# Fitting a nanobody to the sheet face of CyaY

An exposed β-sheet poses an awkward chemical problem: its few nonpolar side chains lie among polar and charged groups, and a binder must cover the former without leaving the latter stripped of water and unpaired. The target here was such a surface on CyaY, an iron-sulfur cluster assembly protein from Pseudomonadota. All structures and binding effects were predicted rather than measured, and may be mistaken.

Target sequence: MDEATFLVAAEATMQQLEAAIEMAAEAADVDVDIDLQAGGVLQLTFEDDSQIIINRHAVAREIWVAARSGGFHFRPEGNQWRGTRDGQDLWSMLTTLISQQVGTTLKLIR

Starting nanobody: QVQLVETGGGLVQPGGSLRLSCTASGFTFSDNIMTWYRQAPGKQRELVAVILTDTGETNYTDSVRGRFTISRDNTKNMVYLQMNSLKPEDTAVYYCNVARPSSWGQGTQVTVSS

Predicted starting complex, target first:
Amino acid sequence: MDEATFLVAAEATMQQLEAAIEMAAEAADVDVDIDLQAGGVLQLTFEDDSQIIINRHAVAREIWVAARSGGFHFRPEGNQWRGTRDGQDLWSMLTTLISQQVGTTLKLIR
Amino acid sequence: QVQLVETGGGLVQPGGSLRLSCTASGFTFSDNIMTWYRQAPGKQRELVAVILTDTGETNYTDSVRGRFTISRDNTKNMVYLQMNSLKPEDTAVYYCNVARPSSWGQGTQVTVSS
Repeated sequence: MDEATFLVAAEATMQQLEAAIEMAAEAADVDVDIDLQAGGVLQLTFEDDSQIIINRHAVAREIWVAARSGGFHFRPEGNQWRGTRDGQDLWSMLTTLISQQVGTTLKLIR
Repeated sequence: QVQLVETGGGLVQPGGSLRLSCTASGFTFSDNIMTWYRQAPGKQRELVAVILTDTGETNYTDSVRGRFTISRDNTKNMVYLQMNSLKPEDTAVYYCNVARPSSWGQGTQVTVSS
């Protein structure tokens, strides 16, 4: 995947994640501050003032997630983003991380 | 009380280097996410670099990758930003941020001009 194609896919994914996390937070009646920033950064701030940061890495062709439990890296595979260590889907991993952070299950719907 | 104090800003010529420091207190430093952000006049705040203080794992915005290095010292509760090959576009106020609890420093000015 070339850099231009990656940047388009990553931007689209960040916008989809912003909308899905907002909807999931409303459905679960939890407060999550969602800030989609320039440069391909999605910053989540939770009620306990903790954060999850989702960032892109254009050279590596990765989306990177920084959370309490660690850093996670995802590469494009077809229409999906797959973890570089375990092949886990980005949306599934974020569902897990956000649910852990808020203390209840949130469902991210694509 | 959470406190983040940035130092090390200044005036530098293009191609030069600066090292920023962030002194942290009032929270658990060694198991946190620390971030440098920057904001130029009239622009939105931009993420520059992130470090996981327990493992030392880092990431950067694409425009600074290869030129800037974030690091930390868990014994001194400090985060650093080494900025090399500086460009006029790097001119901004640089802020230190901690993720838990989410808090911001007062910022330090970096000006890159001939």

Numbering runs sequentially along each chain, without an antibody scheme. A script chose the changes, all in the binder, and each variant was compared with the working design, the best one so far.

## Variant 1

Changing isoleucine 33 to leucine and glutamate 57 to aspartate made the design rank far worse. No reliable pose emerged. In the starting design, CDR1's Ile33 had rested on target Ala66 and Ala67, while CDR2's Glu57 hydrogen-bonded to target Trp64 and His73. The shorter aspartate may have fallen short of those partners, but the two changes were not separated.

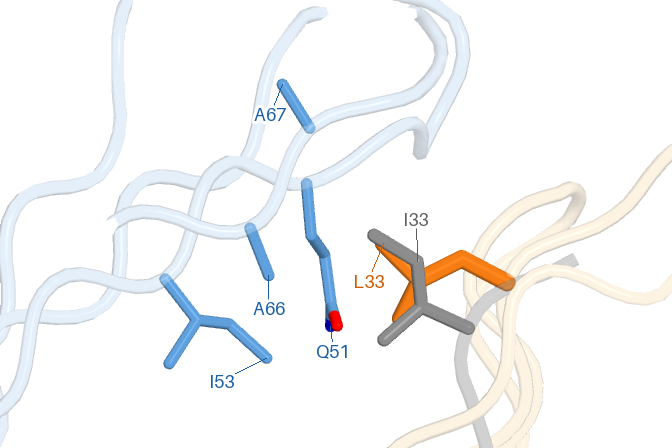
Isoleucine 33 to leucine beside target Gln51, Ile53, Ala66 and Ala67, with the old side chain gray, the new one orange and the target blue. Each close-up shows one of several predicted models, with close polar atoms joined by dashes; the discussion ignores those that don't recur across predictions.

## Variant 2

With valine 50 to methionine and asparagine 59 to lysine, the modelled interface deteriorated sharply. Both original CDR2 residues had lain against target Trp64. Their longer replacements might have crowded that ring, although the variant had no dependable pose in which to check this.

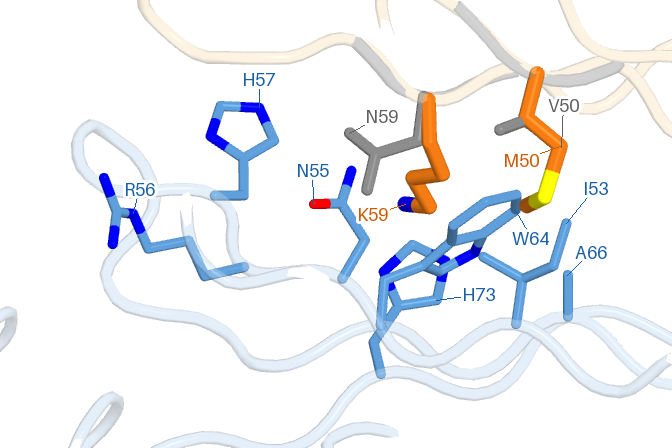
Valine 50 to methionine and asparagine 59 to lysine, overlaid on the earlier pose near target Ile53, His57 and Trp64.

## Variant 3

Isoleucine 33 to leucine, leucine 52 to valine and alanine 99 to glycine together ranked better, and became the working design. The pose shifted. Leu33 kept the contacts with target Ala66 and Ala67, reached target Gln51, Ile52 and Ile53, and formed a backbone hydrogen bond to Gln51. Val52 added target Arg68 to its predecessor's contact with Gly70.

In CDR3, Gly99 gave up alanine's backbone pairing with target Gln51. Binder Glu57 left target Trp64 and His73 for Gly70 and the Gly71 backbone. Broader nonpolar burial plausibly outweighed the losses, and leucine at 33 was evidently acceptable in this company.

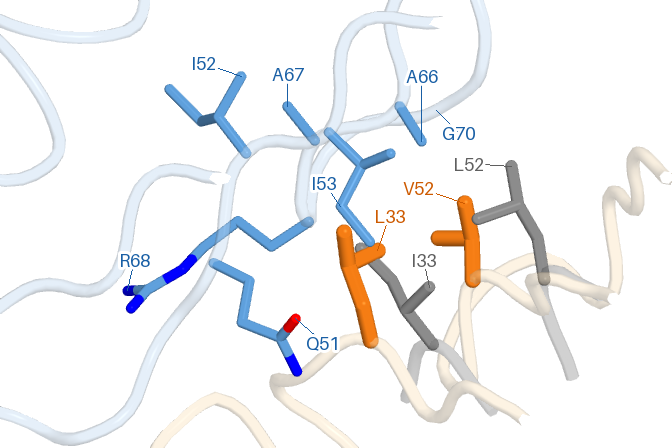
Isoleucine 33 to leucine and leucine 52 to valine, with target Gln51, Ile53, Ala66, Arg68 and Gly70.

## Variant 4

The combination of valine 50 to alanine and aspartate 54 to tryptophan was far inferior by the score. It could not be placed with confidence. Binder Val50 had covered target Ile53 and Trp64, whereas Asp54, also in CDR2, only grazed target Arg68. Alanine may have left a hydrophobic gap, or the bulky tryptophan may have interfered.

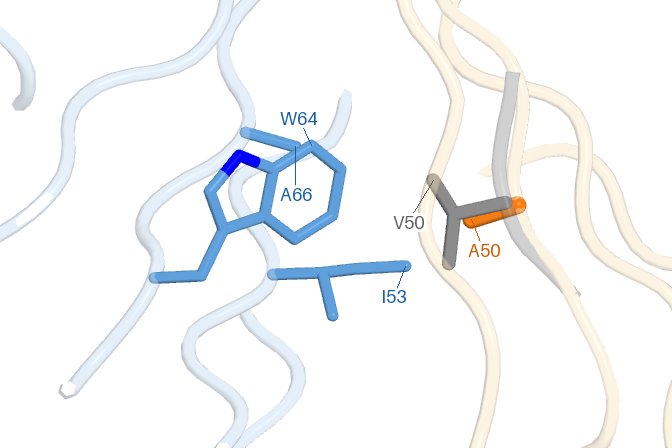
Valine 50 to alanine, overlaid on the earlier pose beside target Ile53, Trp64 and Ala66.

## Variant 5

After aspartate 54 to glutamate and arginine 100 to tyrosine, the modelled interaction became much weaker. The pose was again uncertain. CDR3's Arg100 had formed a salt bridge with target Asp49, which neutral tyrosine cannot reproduce. That seemed a likelier cause than lengthening the peripheral Asp54.

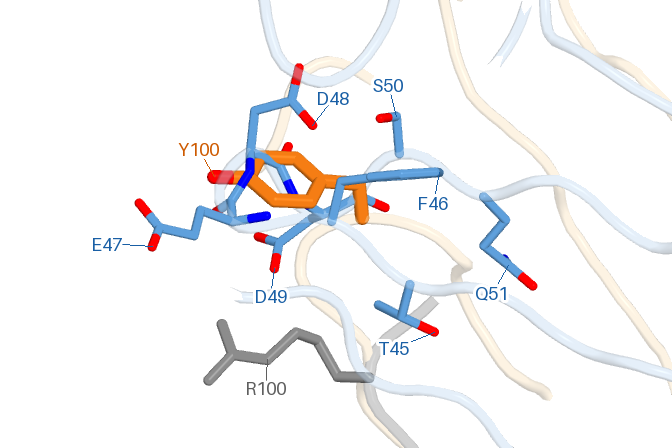
Arginine 100 to tyrosine, overlaid on the earlier pose near target Thr45, Asp48 and Asp49.

## Variant 6

Threonine 35 to arginine, valine 50 to threonine and proline 101 to threonine ranked far worse as a set. No trustworthy pose remained. Binder Thr35 had sat just off target Gln51 and Ile53, perhaps with little room for arginine, and Pro101 had leaned on target Thr45. Threonine at 50 kept valine's shape but offered a hydroxyl to a nonpolar patch. Any of these could have mattered.

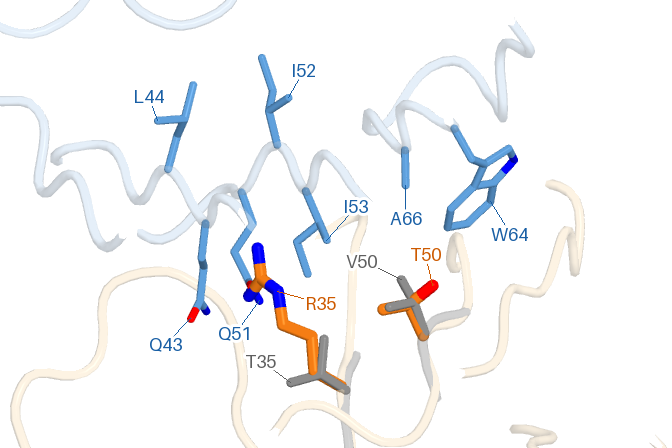
Threonine 35 to arginine and valine 50 to threonine, overlaid on the earlier pose near target Gln51, Ile53 and Trp64.

## Variant 7

Aspartate 31 to glycine, threonine 55 to tyrosine and asparagine 59 to aspartate left the ranking essentially unchanged, so the working design stayed. Gly31's backbone hydrogen-bonded to target Arg68, and Tyr55 met target Ser69. Asp59 stayed on target Trp64 while adding hydrogen bonds to Asn55 and His57. However, binder Glu57 and Arg65 lost their packing against target Gly70 and His57, respectively. Gains and losses may have cancelled.

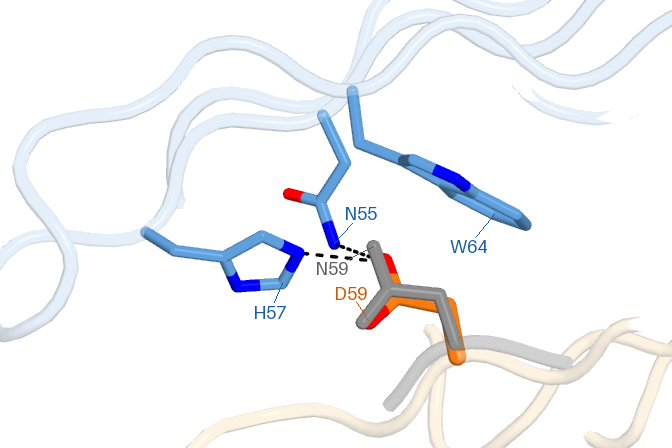
Asparagine 59 to aspartate, with target Asn55, His57 and Trp64.

## Variant 8

The modelled interface deteriorated greatly with threonine 35 to asparagine, valine 50 to leucine and glycine 99 to arginine. The variant found no convincing pose. Binder Thr35 and Gly99 had only skimmed the surface around target Gln51, but light contact need not mean spare room. Leucine might also have fitted target Ile53 and Trp64 less neatly than valine.

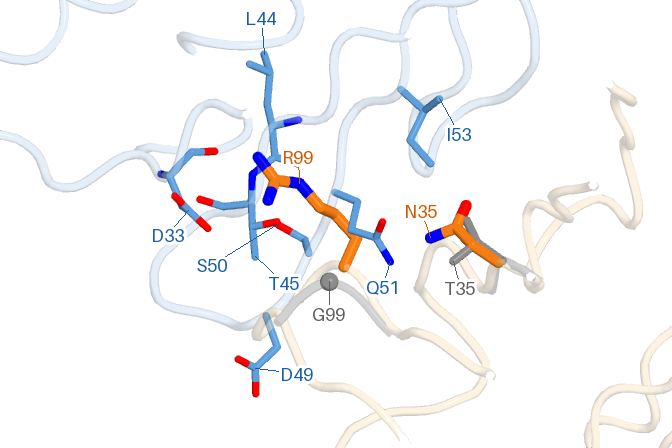
Glycine 99 to arginine and threonine 35 to asparagine, overlaid on the earlier pose near target Thr45, Asp49, Gln51 and Ile53.

## Variant 9

With asparagine 32 to arginine and threonine 58 to serine, the modelled interaction grew stronger, and both changes were carried forward. In CDR1, Asn32 had hydrogen-bonded to the backbone of target Gln51; Arg32 bonded to that of Asp48 instead. A positive side chain plausibly suited this acidic stretch. Binder position 58 only brushed target Trp64 before and after, so its share was unclear.

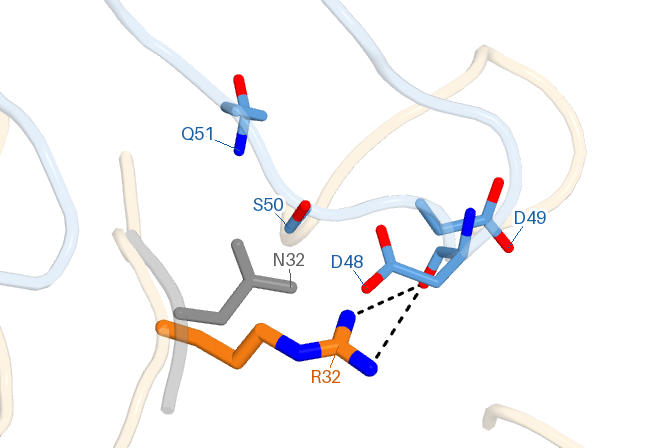
Asparagine 32 to arginine, with target Asp48, Asp49, Ser50 and Gln51.

## Variant 10

Leucine 33 to glutamine, paired with valine 98 to leucine, proved far inferior by the score. Gln33 gained hydrogen bonds to the backbones of target Gln51 and Ala67 but lost leucine's contacts with Ile52 and Ile53. CDR3's Leu98 kept a backbone bond to target Gln51 and pressed against Asp49. Extra hydrogen bonds may not have repaid the cost of burying an amide, or of shielding an acid with leucine.

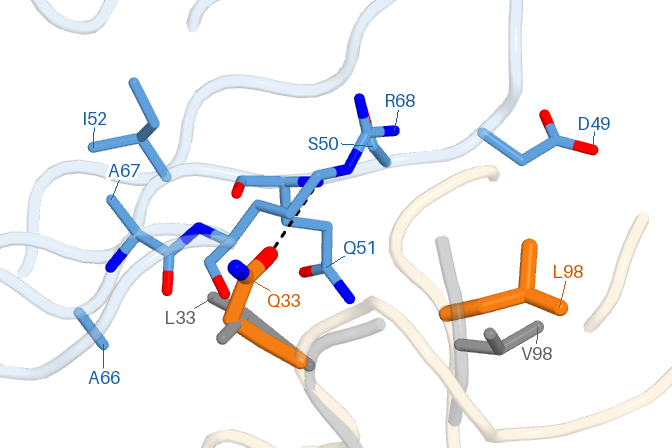
Leucine 33 to glutamine and valine 98 to leucine, with target Asp49, Gln51, Ile52 and Ala67.

## Variant 11

Reverting leucine 33 to isoleucine and valine 52 to leucine ranked about level, and was not adopted. Ile33 lost target Ile52 and Ile53, but binder Thr35 moved onto Ile53. Leu52 traded target Arg68 for Trp64 and Ala66. Binder Glu57 regained its hydrogen bond to target Trp64, while Arg32 came near the like-charged target Arg68. Either aliphatic pair apparently covered this patch adequately.

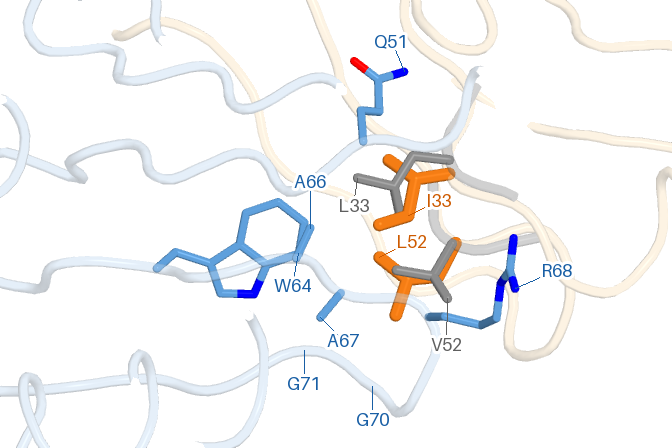
Leucine 33 to isoleucine and valine 52 to leucine, with target Gln51, Trp64, Ala66, Arg68 and Gly70.

## Variant 12

Glutamate 57 to aspartate with valine 98 to threonine was superior by the score, giving a new working design. Asp57 kept the hydrogen bond to the target Gly71 backbone and settled against Gly71 instead of Gly70. Thr98 lost valine's backbone bond to target Gln51, and these contacts did not clearly explain the gain.

Notably, both changes of variant 1 were now present. Aspartate may have suited position 57 once the shifted pose had given it a different partner.

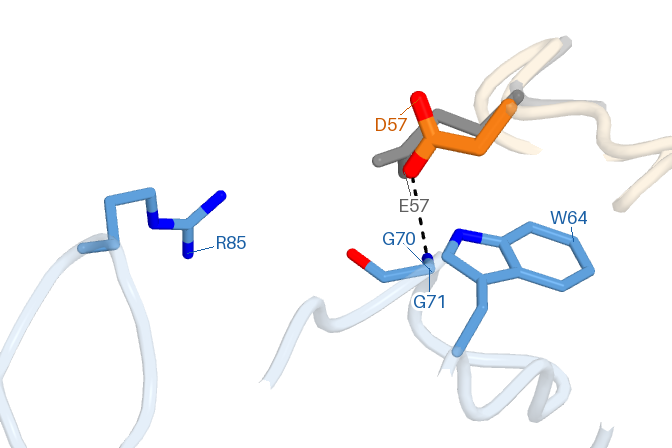
Glutamate 57 to aspartate, with target Trp64, Gly70 and Gly71.

## Variant 13

Leucine 33 to glycine and threonine 35 to alanine made the modelled interaction far weaker. No credible pose was found. Glycine removed the side chain spanning target Gln51 to Ile53, Ala66 and Ala67, probably a greater loss than trimming binder Thr35, which scarcely reached target Ile53.

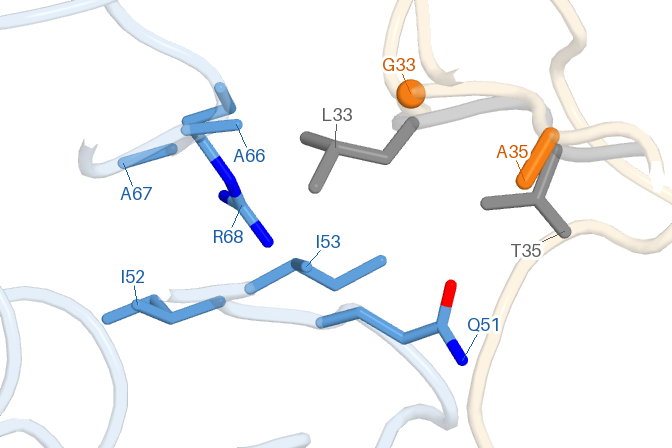
Leucine 33 to glycine and threonine 35 to alanine, overlaid on the earlier pose near target Gln51, Ile53, Ala66 and Ala67.

## Variant 14

The design ranked worse with aspartate 31 to tryptophan and threonine 55 to tyrosine. Where the small residues had hardly made contact, both rings now lay on target Arg68, and Tyr55 also met Ser69. Binder Arg32 and Leu33 even gained hydrogen bonds. The contacts did not account for the decline, though removing an acid near target Arg68 may have contributed.

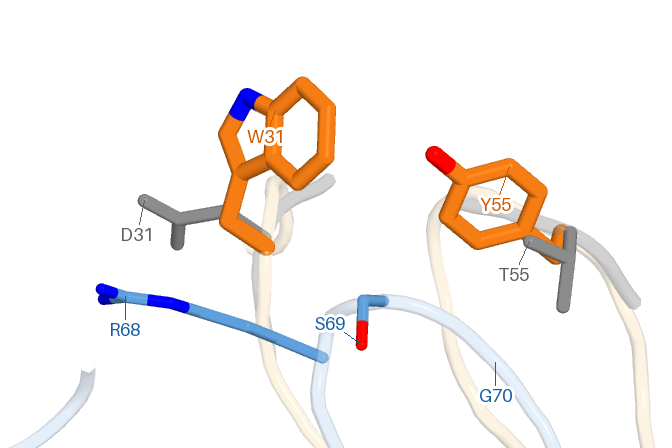
Threonine 55 to tyrosine and aspartate 31 to tryptophan, with target Arg68, Ser69 and Gly70.

## Variant 15

On changing aspartate 31 to isoleucine and asparagine 97 to aspartate, the modelled interface deteriorated markedly. Old and new residues alike made only marginal contact, at 31 with target Arg68 and at 97 around target Gln51. Binder Arg45 actually gained a salt bridge with target Asp35. The contacts left the result unexplained; Asp97 may have introduced a charge with no partner.

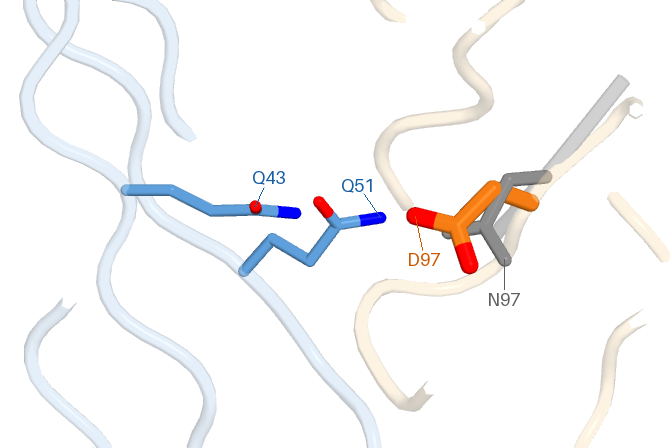
Asparagine 97 to aspartate, with target Gln43 and Gln51.

## Variant 16

Arginine 32 to tyrosine with leucine 33 to proline ranked far below the working design. The pose shifted, and position 32 left target Asp49 and Ser50 for Arg68. Pro33 reached only target Ala67 and Arg68, abandoning the stretch from Gln51 to Ile53. Binder Asp57 also lost its bond to target Gly71. Proline's constrained ring probably could not replace leucine's reach.

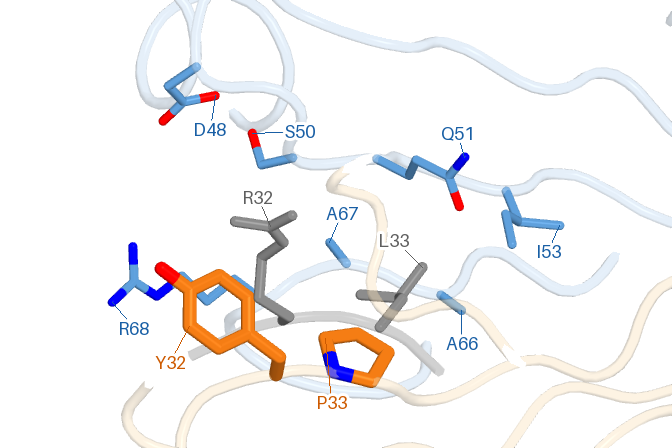
Leucine 33 to proline and arginine 32 to tyrosine, with target Ser50, Gln51, Ile53, Ala67 and Arg68.

## Variant 17

Arginine 32 to serine and glycine 99 to aspartate greatly weakened the modelled interaction. Ser32 lost arginine's contacts with target Asp49 and Ser50. Asp99 gained a salt bridge to target Arg68 and a hydrogen bond to the Gln51 backbone, but the pose shifted, separating binder Leu33 from target Ile52 and binder Val50 from target Ile53. The new polar contacts apparently came at the expense of nonpolar packing.

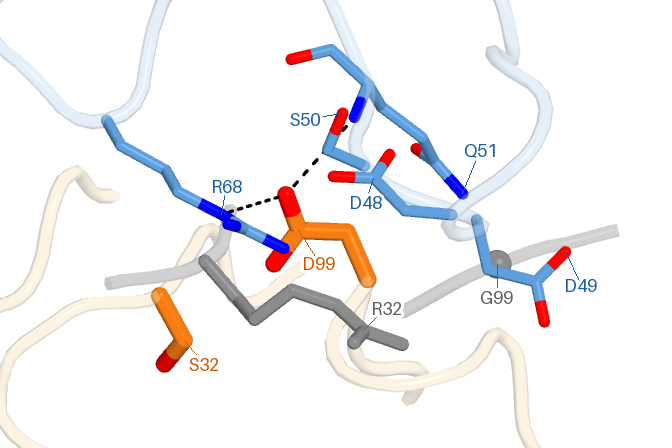
Glycine 99 to aspartate and arginine 32 to serine, with target Asp49, Ser50, Gln51 and Arg68.

## What the predictions favored

The best design was variant 12, which also carried the changes of variants 3 and 9. It ranked far above the start, with a confidently predicted interface.

Final nanobody: QVQLVETGGGLVQPGGSLRLSCTASGFTFSDRLMTWYRQAPGKQRELVAVIVTDTGDSNYTDSVRGRFTISRDNTKNMVYLQMNSLKPEDTAVYYCNTGRPSSWGQGTQVTVSS

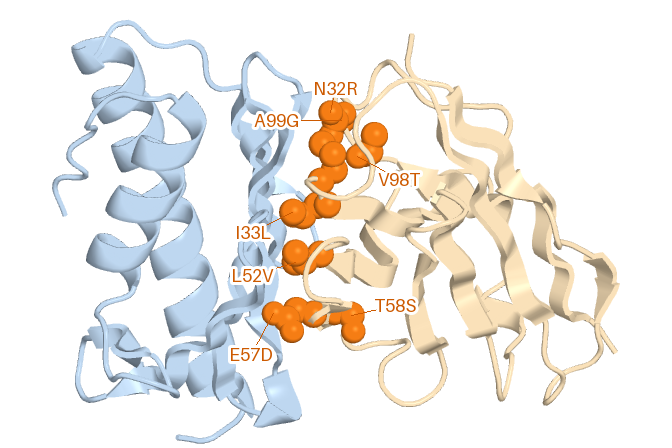
The whole final complex, with the target pale blue, the binder pale orange and side chains differing from the start as orange spheres.

Since changes always came in groups, individual preferences remained inferences. The predictions favored an aliphatic center: binder Leu33, or isoleucine, over target Ala66 and Ala67; Val50 on target Ile53 and Trp64; and valine or leucine at 52 by target Gly70. Every variant replacing Val50 or Thr35 lost a reliable pose.

Around that center, they favored binder Arg32 and Arg100 beside target Asp49, Asp57 at the target Gly71 backbone, and glycine at 99. The unchanged framework completed the interface, with binder Tyr37 bonding to target Gln37 and Gln43, Leu47 covering target Val41, and Asp62 and Arg65 bonding to target Ala58 and His57, respectively.

They disfavored variants carrying glutamine, glycine or proline at binder position 33, a charge at 97 or 99, or bulky nonpolar residues at 31. Above all, they argued against trading the central nonpolar packing for additional polar contacts.